User: How does this starting minibinder, 93 residues long, sit on the cell division protein ZapA from Bacillota?

Target sequence: MGKKETRVEVEIFGEYYVLKGDEPEEYLRMLAQYVNKKIRQVVTRNPRLGLSKAALLTALNIADELMKLQKEYDELAELLEMDRKAK

Starting design: NPISLFELEVDLPPEDLEKVQALVEDANRRSESVTSMREMAAVAAELLANILDAIKDSESLKKAAGLLVLLVLIYVTGFRSGKLVKIKVVEKS

In silico complex, binder last:
């Protein structure tokens, strides 16, 4: 445990989870908000999807988005590094 | 890398909790050697698949569904933030 442990209760799919960590409370709540946002997007687009498939699809969408964002970040960083070296 | 510690309290039967705990500990170990977002996503995806395979009971799966999403998010966002993530899953008090 870190010396600055925070605790957040989050509701996902009608179940409650306790998330503890050494990150600021605002960060933990932001993670909870993000999960619920992604879940709502999946359920809205797929209203008859079973719970386990909704969780799987939500997790895959999160991973895909973050992989795409990381790729865009890496491409921009590479471009800026190339520009720096060319000068 | 700075270490980011997370603890998730979940309401699972002891049998299922034990399986989840073992799988998460393995994911923690695998994440230590990850050097790319693709590798981290693979570790998280394998963890997800292994938990889904380990938990067949529909009631346990309902209770674990949010946990699966949280696990993936925490590993991936932690890696993106340049942190080494370690997650511990425990019984809800």
């Amino acid at each position: 445990m870190g010396k600055k442990e925070t605790r957040v209760e989050v509701e996902i799919f009608g179940e409650y989870y306790v998330l503890k960590g050494d990150e600021p409370e605002e960060y933990l709540r932001m993670l909870a908000q993000y999960v619920n946002k992604k879940i709502r997007q999946v359920v809205t687009r797929n209203p008859r999807l079973g719970l386990s498939k909704a969780a799987l699809l939500t997790a895959l969408n999160i991973a895909d988005e973050l992989m795409k964002l990381q790729k865009e970040y890496d491409e921009l960083a590479e471009l800026l590094e190339m520009d720096r070296k060319a000068k | 890398n700075p270490i980011s510690l997370f603890e998730l309290e979940v309401d699972l039967p002891p049998e299922d909790l034990e399986k989840v705990q073992a799988l998460v500990e393995d994911a923690n170990r695998r994440s230590e050697s990850v050097t790319s977002m693709r590798e981290m996503a693979a570790v998280a995806a394998e963890l997800l698949a292994n938990i889904l395979d380990a938990i067949k009971d529909s009631e346990s799966l309902k209770k674990a569904a949010g946990l699966l999403v949280l696990l993936v998010l925490i590993y991936v966002t932690g890696f993106r933030s340049g942190k080494l993530v370690k997650i511990k899953v425990v019984e809800k008090s």

Advisor: The binder's first strand pairs with a target strand, making backbone hydrogen bonds to target Val18 and Lys20 and to Asp22 just beyond. Binder helix 3 lies against that strand and the target's helices, while helix 2 reaches target Leu56, Met67 and Gln70. Structures and outcomes alike come from computed predictions of the interface, with nothing measured in a lab. Each step is compared with the parent sequence, the best design up to that point.

User: What does L70E do?

Advisor: Predicted binding is greatly reduced. Binder Leu70, in helix 3, rests against target Ile12 and Tyr17, and with glutamate there the binder cannot be placed reliably. The likely cause is the cost of burying a charge among hydrophobic side chains.

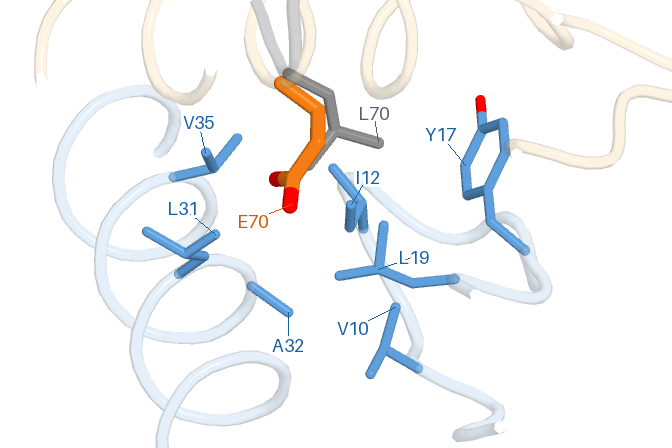
L70E near target Ile12, Tyr17, Leu19 and Val35, with the old side chain gray, the new one orange and target residues blue. These views use one predicted model apiece and draw its polar contacts as dashes; the text follows the consensus of the predictions, so the two can differ.

User: And L8Q, in the first strand?

Advisor: It comes out behind in the prediction. Glutamine still meets target Leu19, as leucine does, but its polar amide probably suits that neighbor less well. Among several shifts elsewhere, binder Val10 and Leu70 both lose contact with target Tyr17.

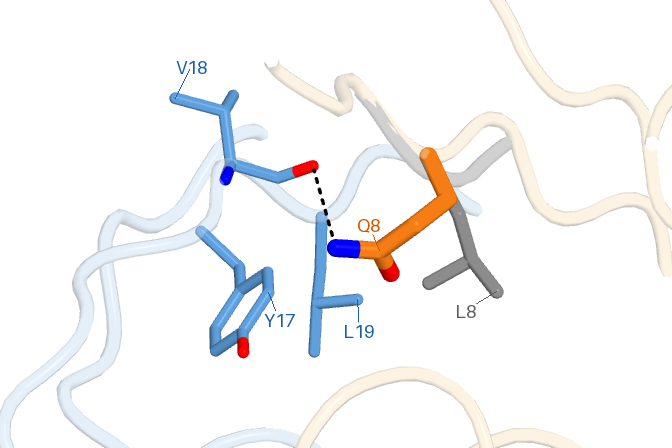
L8Q beside target Tyr17, Val18 and Leu19.

User: How does F6I fare?

Advisor: Predicted binding is essentially unchanged. Phe6, on the binder's strand, touches target Leu19, Glu23, Leu28 and Leu31, whereas isoleucine reaches only Glu23. Binder Leu70 picks up target Leu19 and binder Val69 picks up target Ile39, which may offset the missing ring.

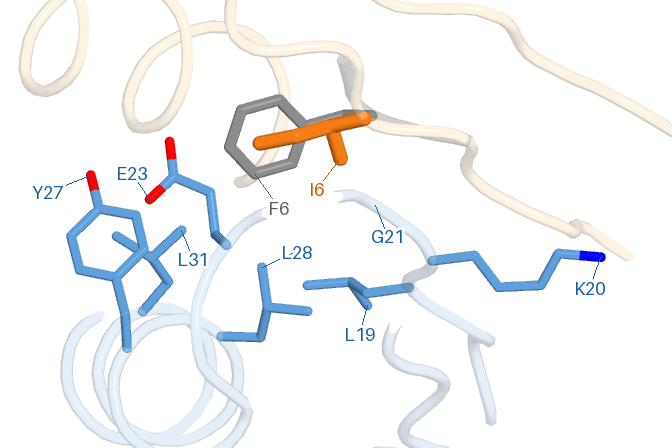
F6I with target Leu19, Glu23, Leu28 and Leu31.

User: What about L73V?

Advisor: It comes out level with the parent sequence. In binder helix 3, Leu73 lies against target Leu31, Tyr34 and Val35. Valine keeps the latter two and trades Leu31 for target Ile62, so this patch seems to accept a smaller hydrophobic side chain.

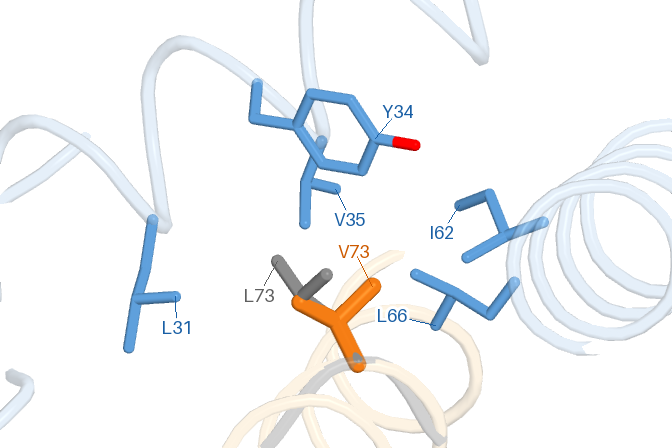
L73V among target Leu31, Tyr34, Val35 and Ile62.

User: What happens with S4H/A41Y?

Advisor: The pair is predicted to bind about equally well. In binder helix 2, Tyr41 adds target Ala63 to alanine's contact with target Met67. On the strand, binder His4 hydrogen bonds to target Asp22 in place of serine's partner, Glu23, and binder Leu5 loses its bonds to Asp22. Gains and losses may cancel.

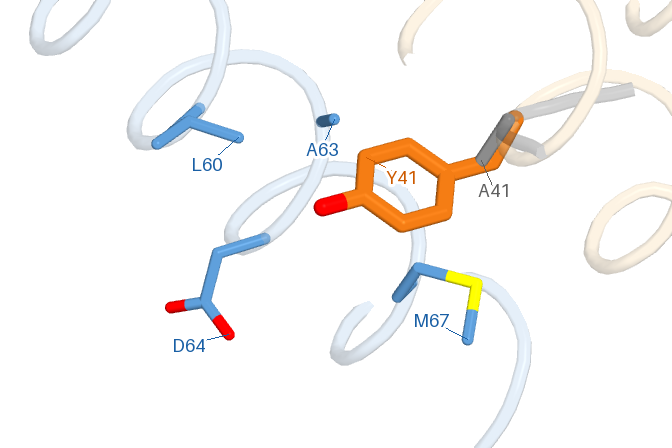
A41Y near target Ala63 and Met67.

User: And V10Q/L61N?

Advisor: This variant is predicted to bind worse. Binder position 10 stays against target Tyr17, and position 61, in helix 3, still only grazes target Ser52. Binder Lys92, however, loses its links to target Glu9 and Tyr16. Both replacements turn a hydrophobic side chain polar, and either could be responsible.

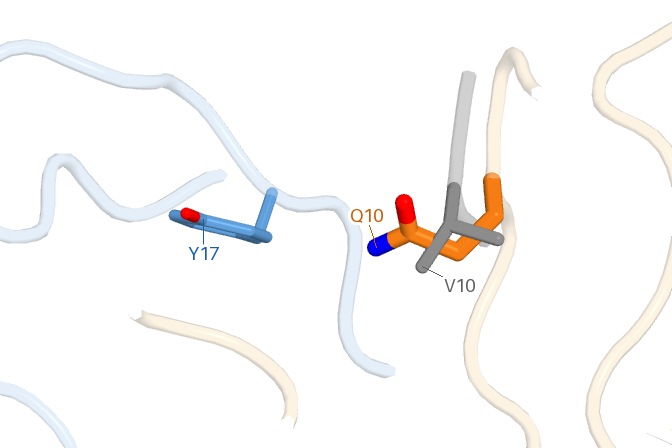
V10Q beside target Tyr17.

User: What is the effect of V76A?

Advisor: It leaves predicted binding about the same. Alanine in binder helix 3 still reaches target Leu66, so valine's extra bulk appears dispensable. Binder Arg80 gains contact with target Leu69, while binder Lys92 loses its salt bridge to target Glu9.

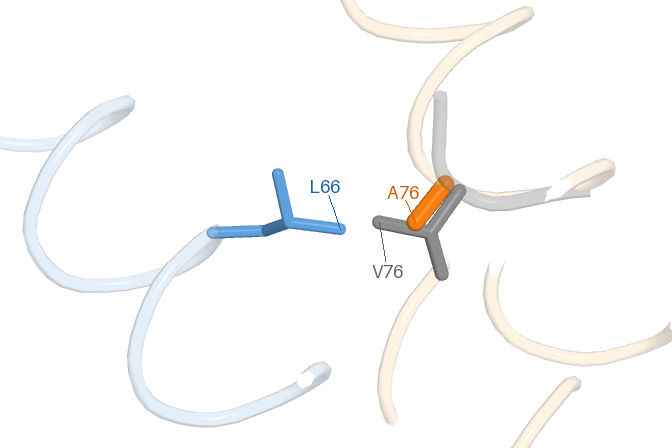
V76A beside target Leu66.

User: How about I3N/L8R?

Advisor: It falls far behind in the prediction. In the parent sequence, Ile3 skims target Asp22 and Leu8 sits against target Leu19, but the variant has no dependable placement. A charged arginine at that hydrophobic contact is the likelier culprit, given L8Q, though this step does not separate the two replacements.

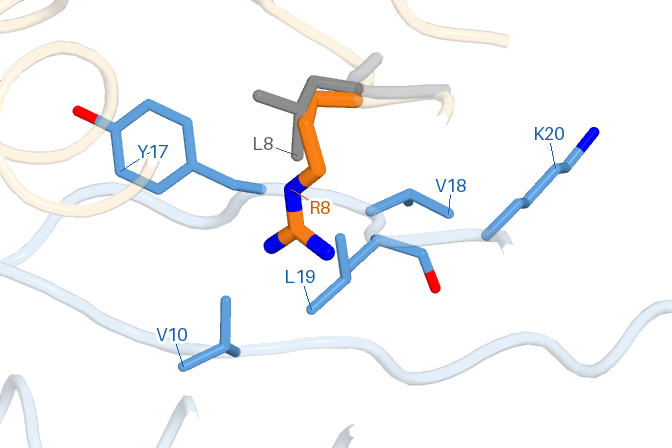
L8R laid onto the earlier design's pose, near target Tyr17, Val18 and Leu19.

User: What does L8I do?

Advisor: Predicted binding is improved, and L8I joins the parent sequence. Both side chains contact target Leu19, so the contacts alone do not explain the gain. Isoleucine stays hydrophobic, unlike glutamine or arginine, and its branching near the backbone favors strands, which may steady the binder's paired edge.

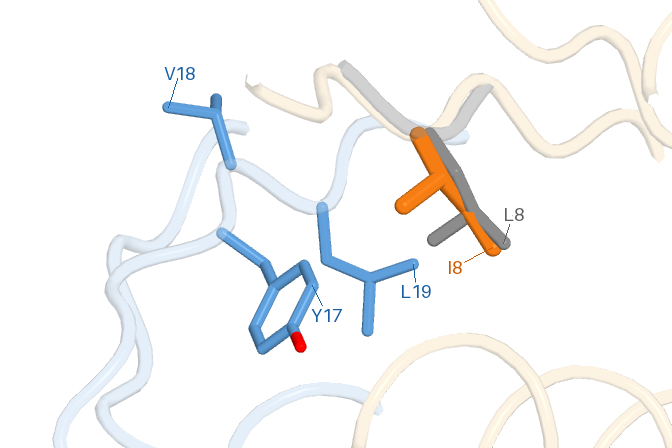
L8I beside target Tyr17, Val18 and Leu19.

User: And L5T/V72A?

Advisor: The prediction puts it level with the new parent sequence. Binder Thr5 keeps leucine's backbone bonds to target Asp22 and exchanges a packing contact there for another hydrogen bond. In helix 3, binder Ala72 touches target Ala59 as valine does. Neither replacement is carried forward.

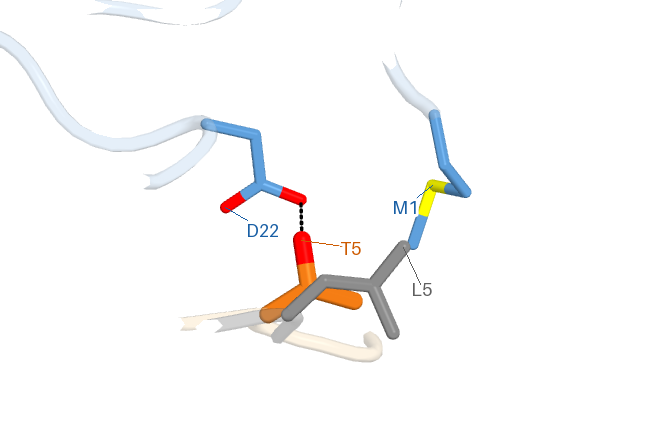
L5T near target Met1 and Asp22.

User: What comes of G78Y?

Advisor: Predicted binding hardly changes. Gly78, in binder helix 3, just brushes target Tyr27, while tyrosine leans on target Glu23 and hydrogen bonds to it. Binder Ser4 loses its own bond to Glu23, and binder Leu5 its bonds to target Asp22, so this looks like an even exchange.

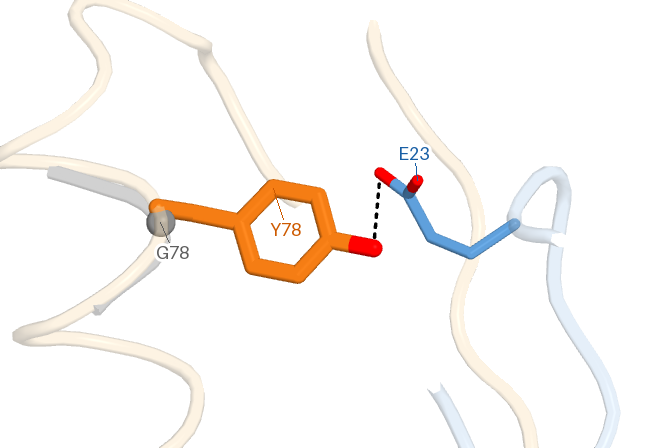
G78Y beside target Glu23.

User: How does V10M compare?

Advisor: It is predicted to bind about as well as the parent sequence. Methionine preserves the hydrophobic contact between the binder's strand and target Tyr17. Binder Ile8 and Leu67 also gain contacts with that tyrosine, without evident benefit.

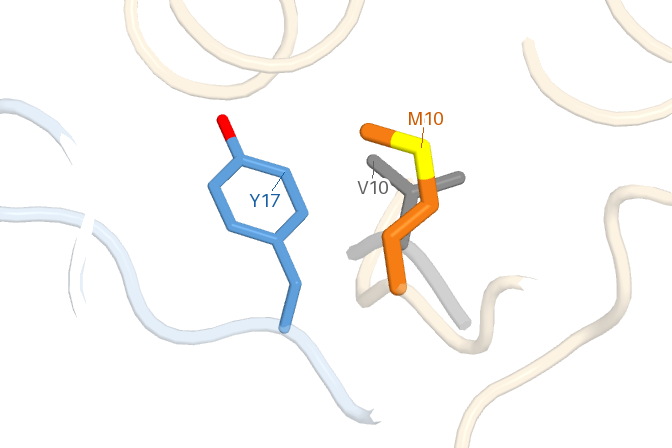
V10M beside target Tyr17.

User: What about L5I/F6V?

Advisor: Predicted binding is reduced. Binder Ile5 lacks leucine's backbone bonds to target Asp22, and binder Val6 gives up the ring's contacts with target Glu23, Leu28 and Leu31, only grazing Lys20. Each position tolerates another replacement in earlier steps, so loosening both together may be the problem, or valine may simply be too short.

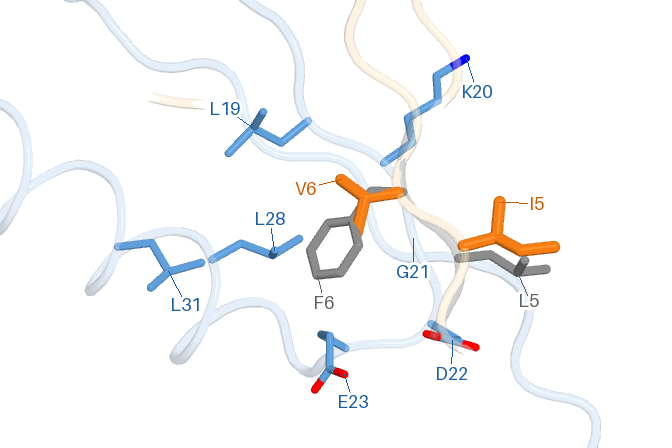
L5I/F6V near target Lys20, Asp22, Glu23, Leu28 and Leu31.

User: And L70V/V72L, in helix 3?

Advisor: That variant is predicted to bind much worse. Where binder Leu70 nestles against target Ile12 and Tyr17, valine scarcely reaches target Ile12, Leu19 and Val35. Binder Leu72 extends beyond target Ala59 to Ile62 and Ala63. An underfilled pocket at position 70 would fit the sensitivity seen with L70E, but crowding at 72 could also contribute.

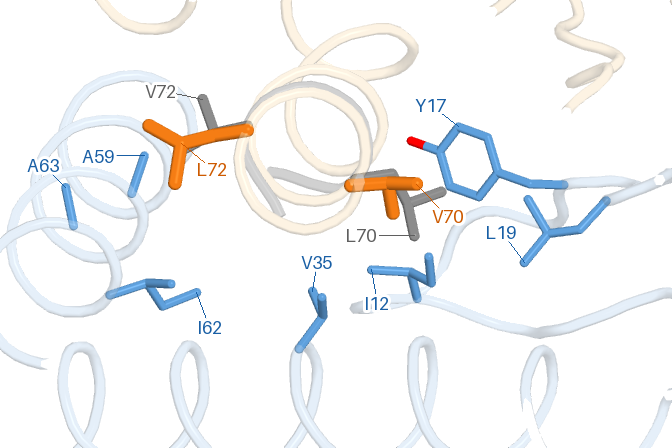
L70V/V72L with target Ile12, Tyr17, Ala59, Ile62 and Ala63.

User: What does K63D do?

Advisor: It comes out behind in the prediction. This position in binder helix 3 keeps its backbone hydrogen bond to target Tyr17, but aspartate puts a negative charge close to target Glu15. Repulsion between the two is a plausible reason.

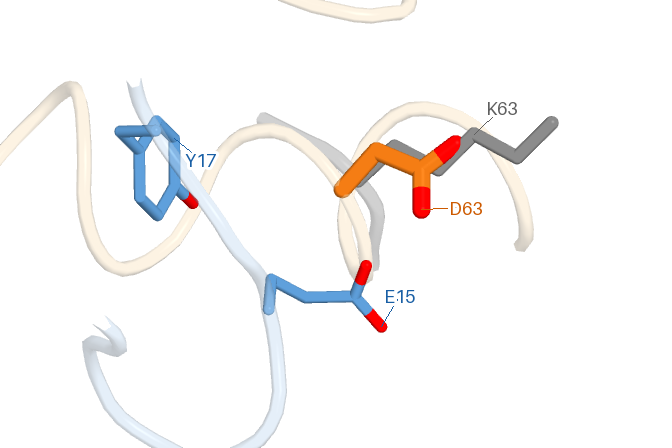
K63D near target Glu15 and Tyr17.

User: And I3H?

Advisor: Predicted binding is about unchanged. Either side chain at the start of the binder's strand makes only glancing contact with target Asp22, suggesting that this position contributes little to the interface.

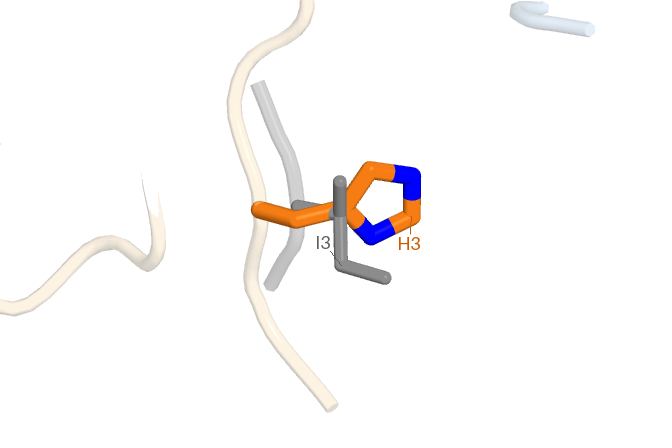
I3H, with no target residue close enough to be drawn.

User: How does A45L/L68V fare?

Advisor: It comes out far ahead in the prediction, and both replacements enter the parent sequence. Neither original residue has a lasting contact with the target. Leu45, in binder helix 2, now settles against target Ala59 and Leu60, while Val68 in helix 3 lightly touches target Ala55. Binder Leu52 and Lys63 gain contacts with target Ser52 and Glu15 respectively, and binder Gly66 loses its bond to target Tyr17. Leucine may be filling a hydrophobic gap, but neither replacement is tested alone, so the credit belongs to the pair.

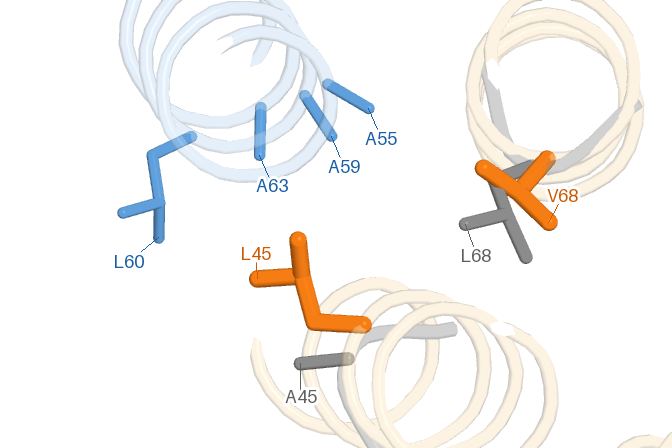
A45L/L68V with target Ala55, Ala59, Leu60 and Ala63.

User: What about L45K?

Advisor: Predicted binding is sharply reduced. Binder Lys45 keeps target Leu60 but shifts from target Ala59 to Ala63. Lysine is long enough to reach this nonpolar helix face, so its charge is probably what fits poorly.

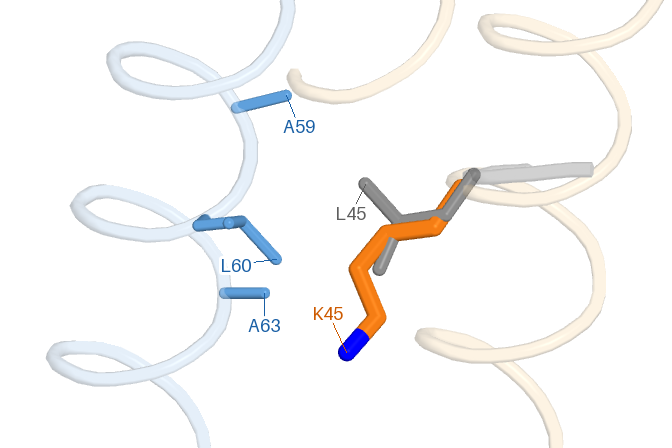
L45K near target Ala59, Leu60 and Ala63.

User: And K62H/S93Q?

Advisor: The pair comes out even in the prediction. Lys62, in binder helix 3, touches target Glu15 and Leu51, whereas histidine drops Leu51 and adds a hydrogen bond to Glu15. At the binder's tail, Gln93 loses serine's faint contact with target Arg7. Neither replacement is kept.

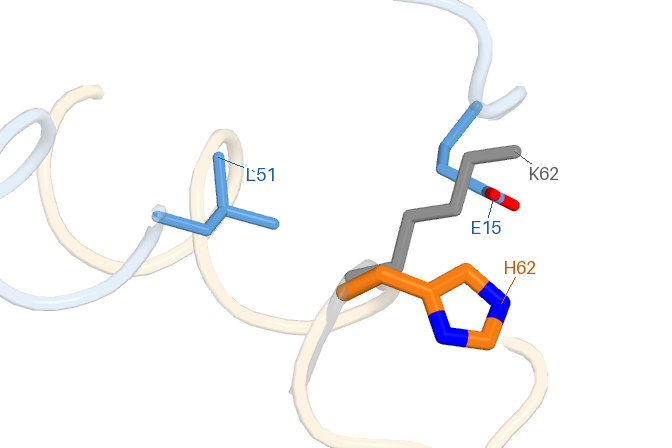
K62H near target Glu15 and Leu51.

User: Which design is best overall?

Advisor: The one carrying L8I/A45L/L68V, which is predicted to bind far better than the start and has a confidently modelled interface.

Final design: NPISLFEIEVDLPPEDLEKVQALVEDANRRSESVTSMREMAAVALELLANILDAIKDSESLKKAAGLVVLLVLIYVTGFRSGKLVKIKVVEKS

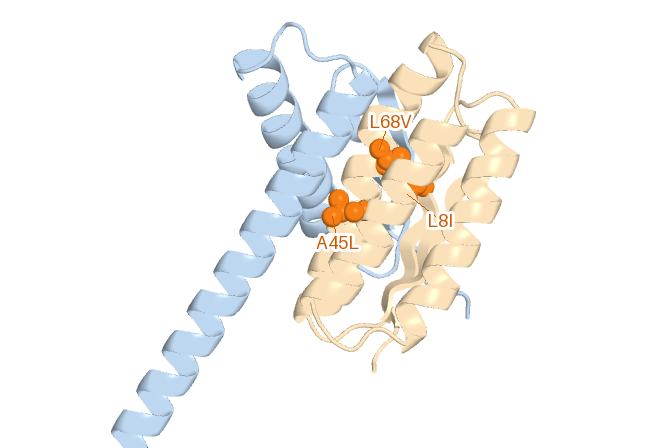
The whole final complex, with the target pale blue, the binder pale orange and the side chains of L8I/A45L/L68V as orange spheres.

User: What does this target want from a binder?

Advisor: The predictions favor a paired strand beside a well-filled hydrophobic surface. Binder Glu7 and Glu9 make backbone bonds to target Lys20 and Val18, and their acidic side chains between them form salt bridges with target Lys20 and Arg7. Binder position 8 does best with isoleucine against target Leu19.

On the binder's helices, leucine is favored at 70, where it ends up among target Ile12, Leu19, Leu31 and Val35, and at 45, against target Ala59 and Leu60, accompanied by binder Val68. Binder Val69 and Leu73 extend this nonpolar surface. Smaller hydrophobic residues are tolerated at binder positions 72, 73 and 76, as are isoleucine at 6 and methionine at 10.

The predictions argue against glutamate at binder position 70, lysine at 45, polar side chains at 8, and an acid at 63 next to target Glu15. They also disfavor shrinking 70 while enlarging 72, loosening 5 and 6 together, and making both 10 and 61 polar. Added tyrosines at 41 or 78 make new contacts but bring no evident gain in predicted binding.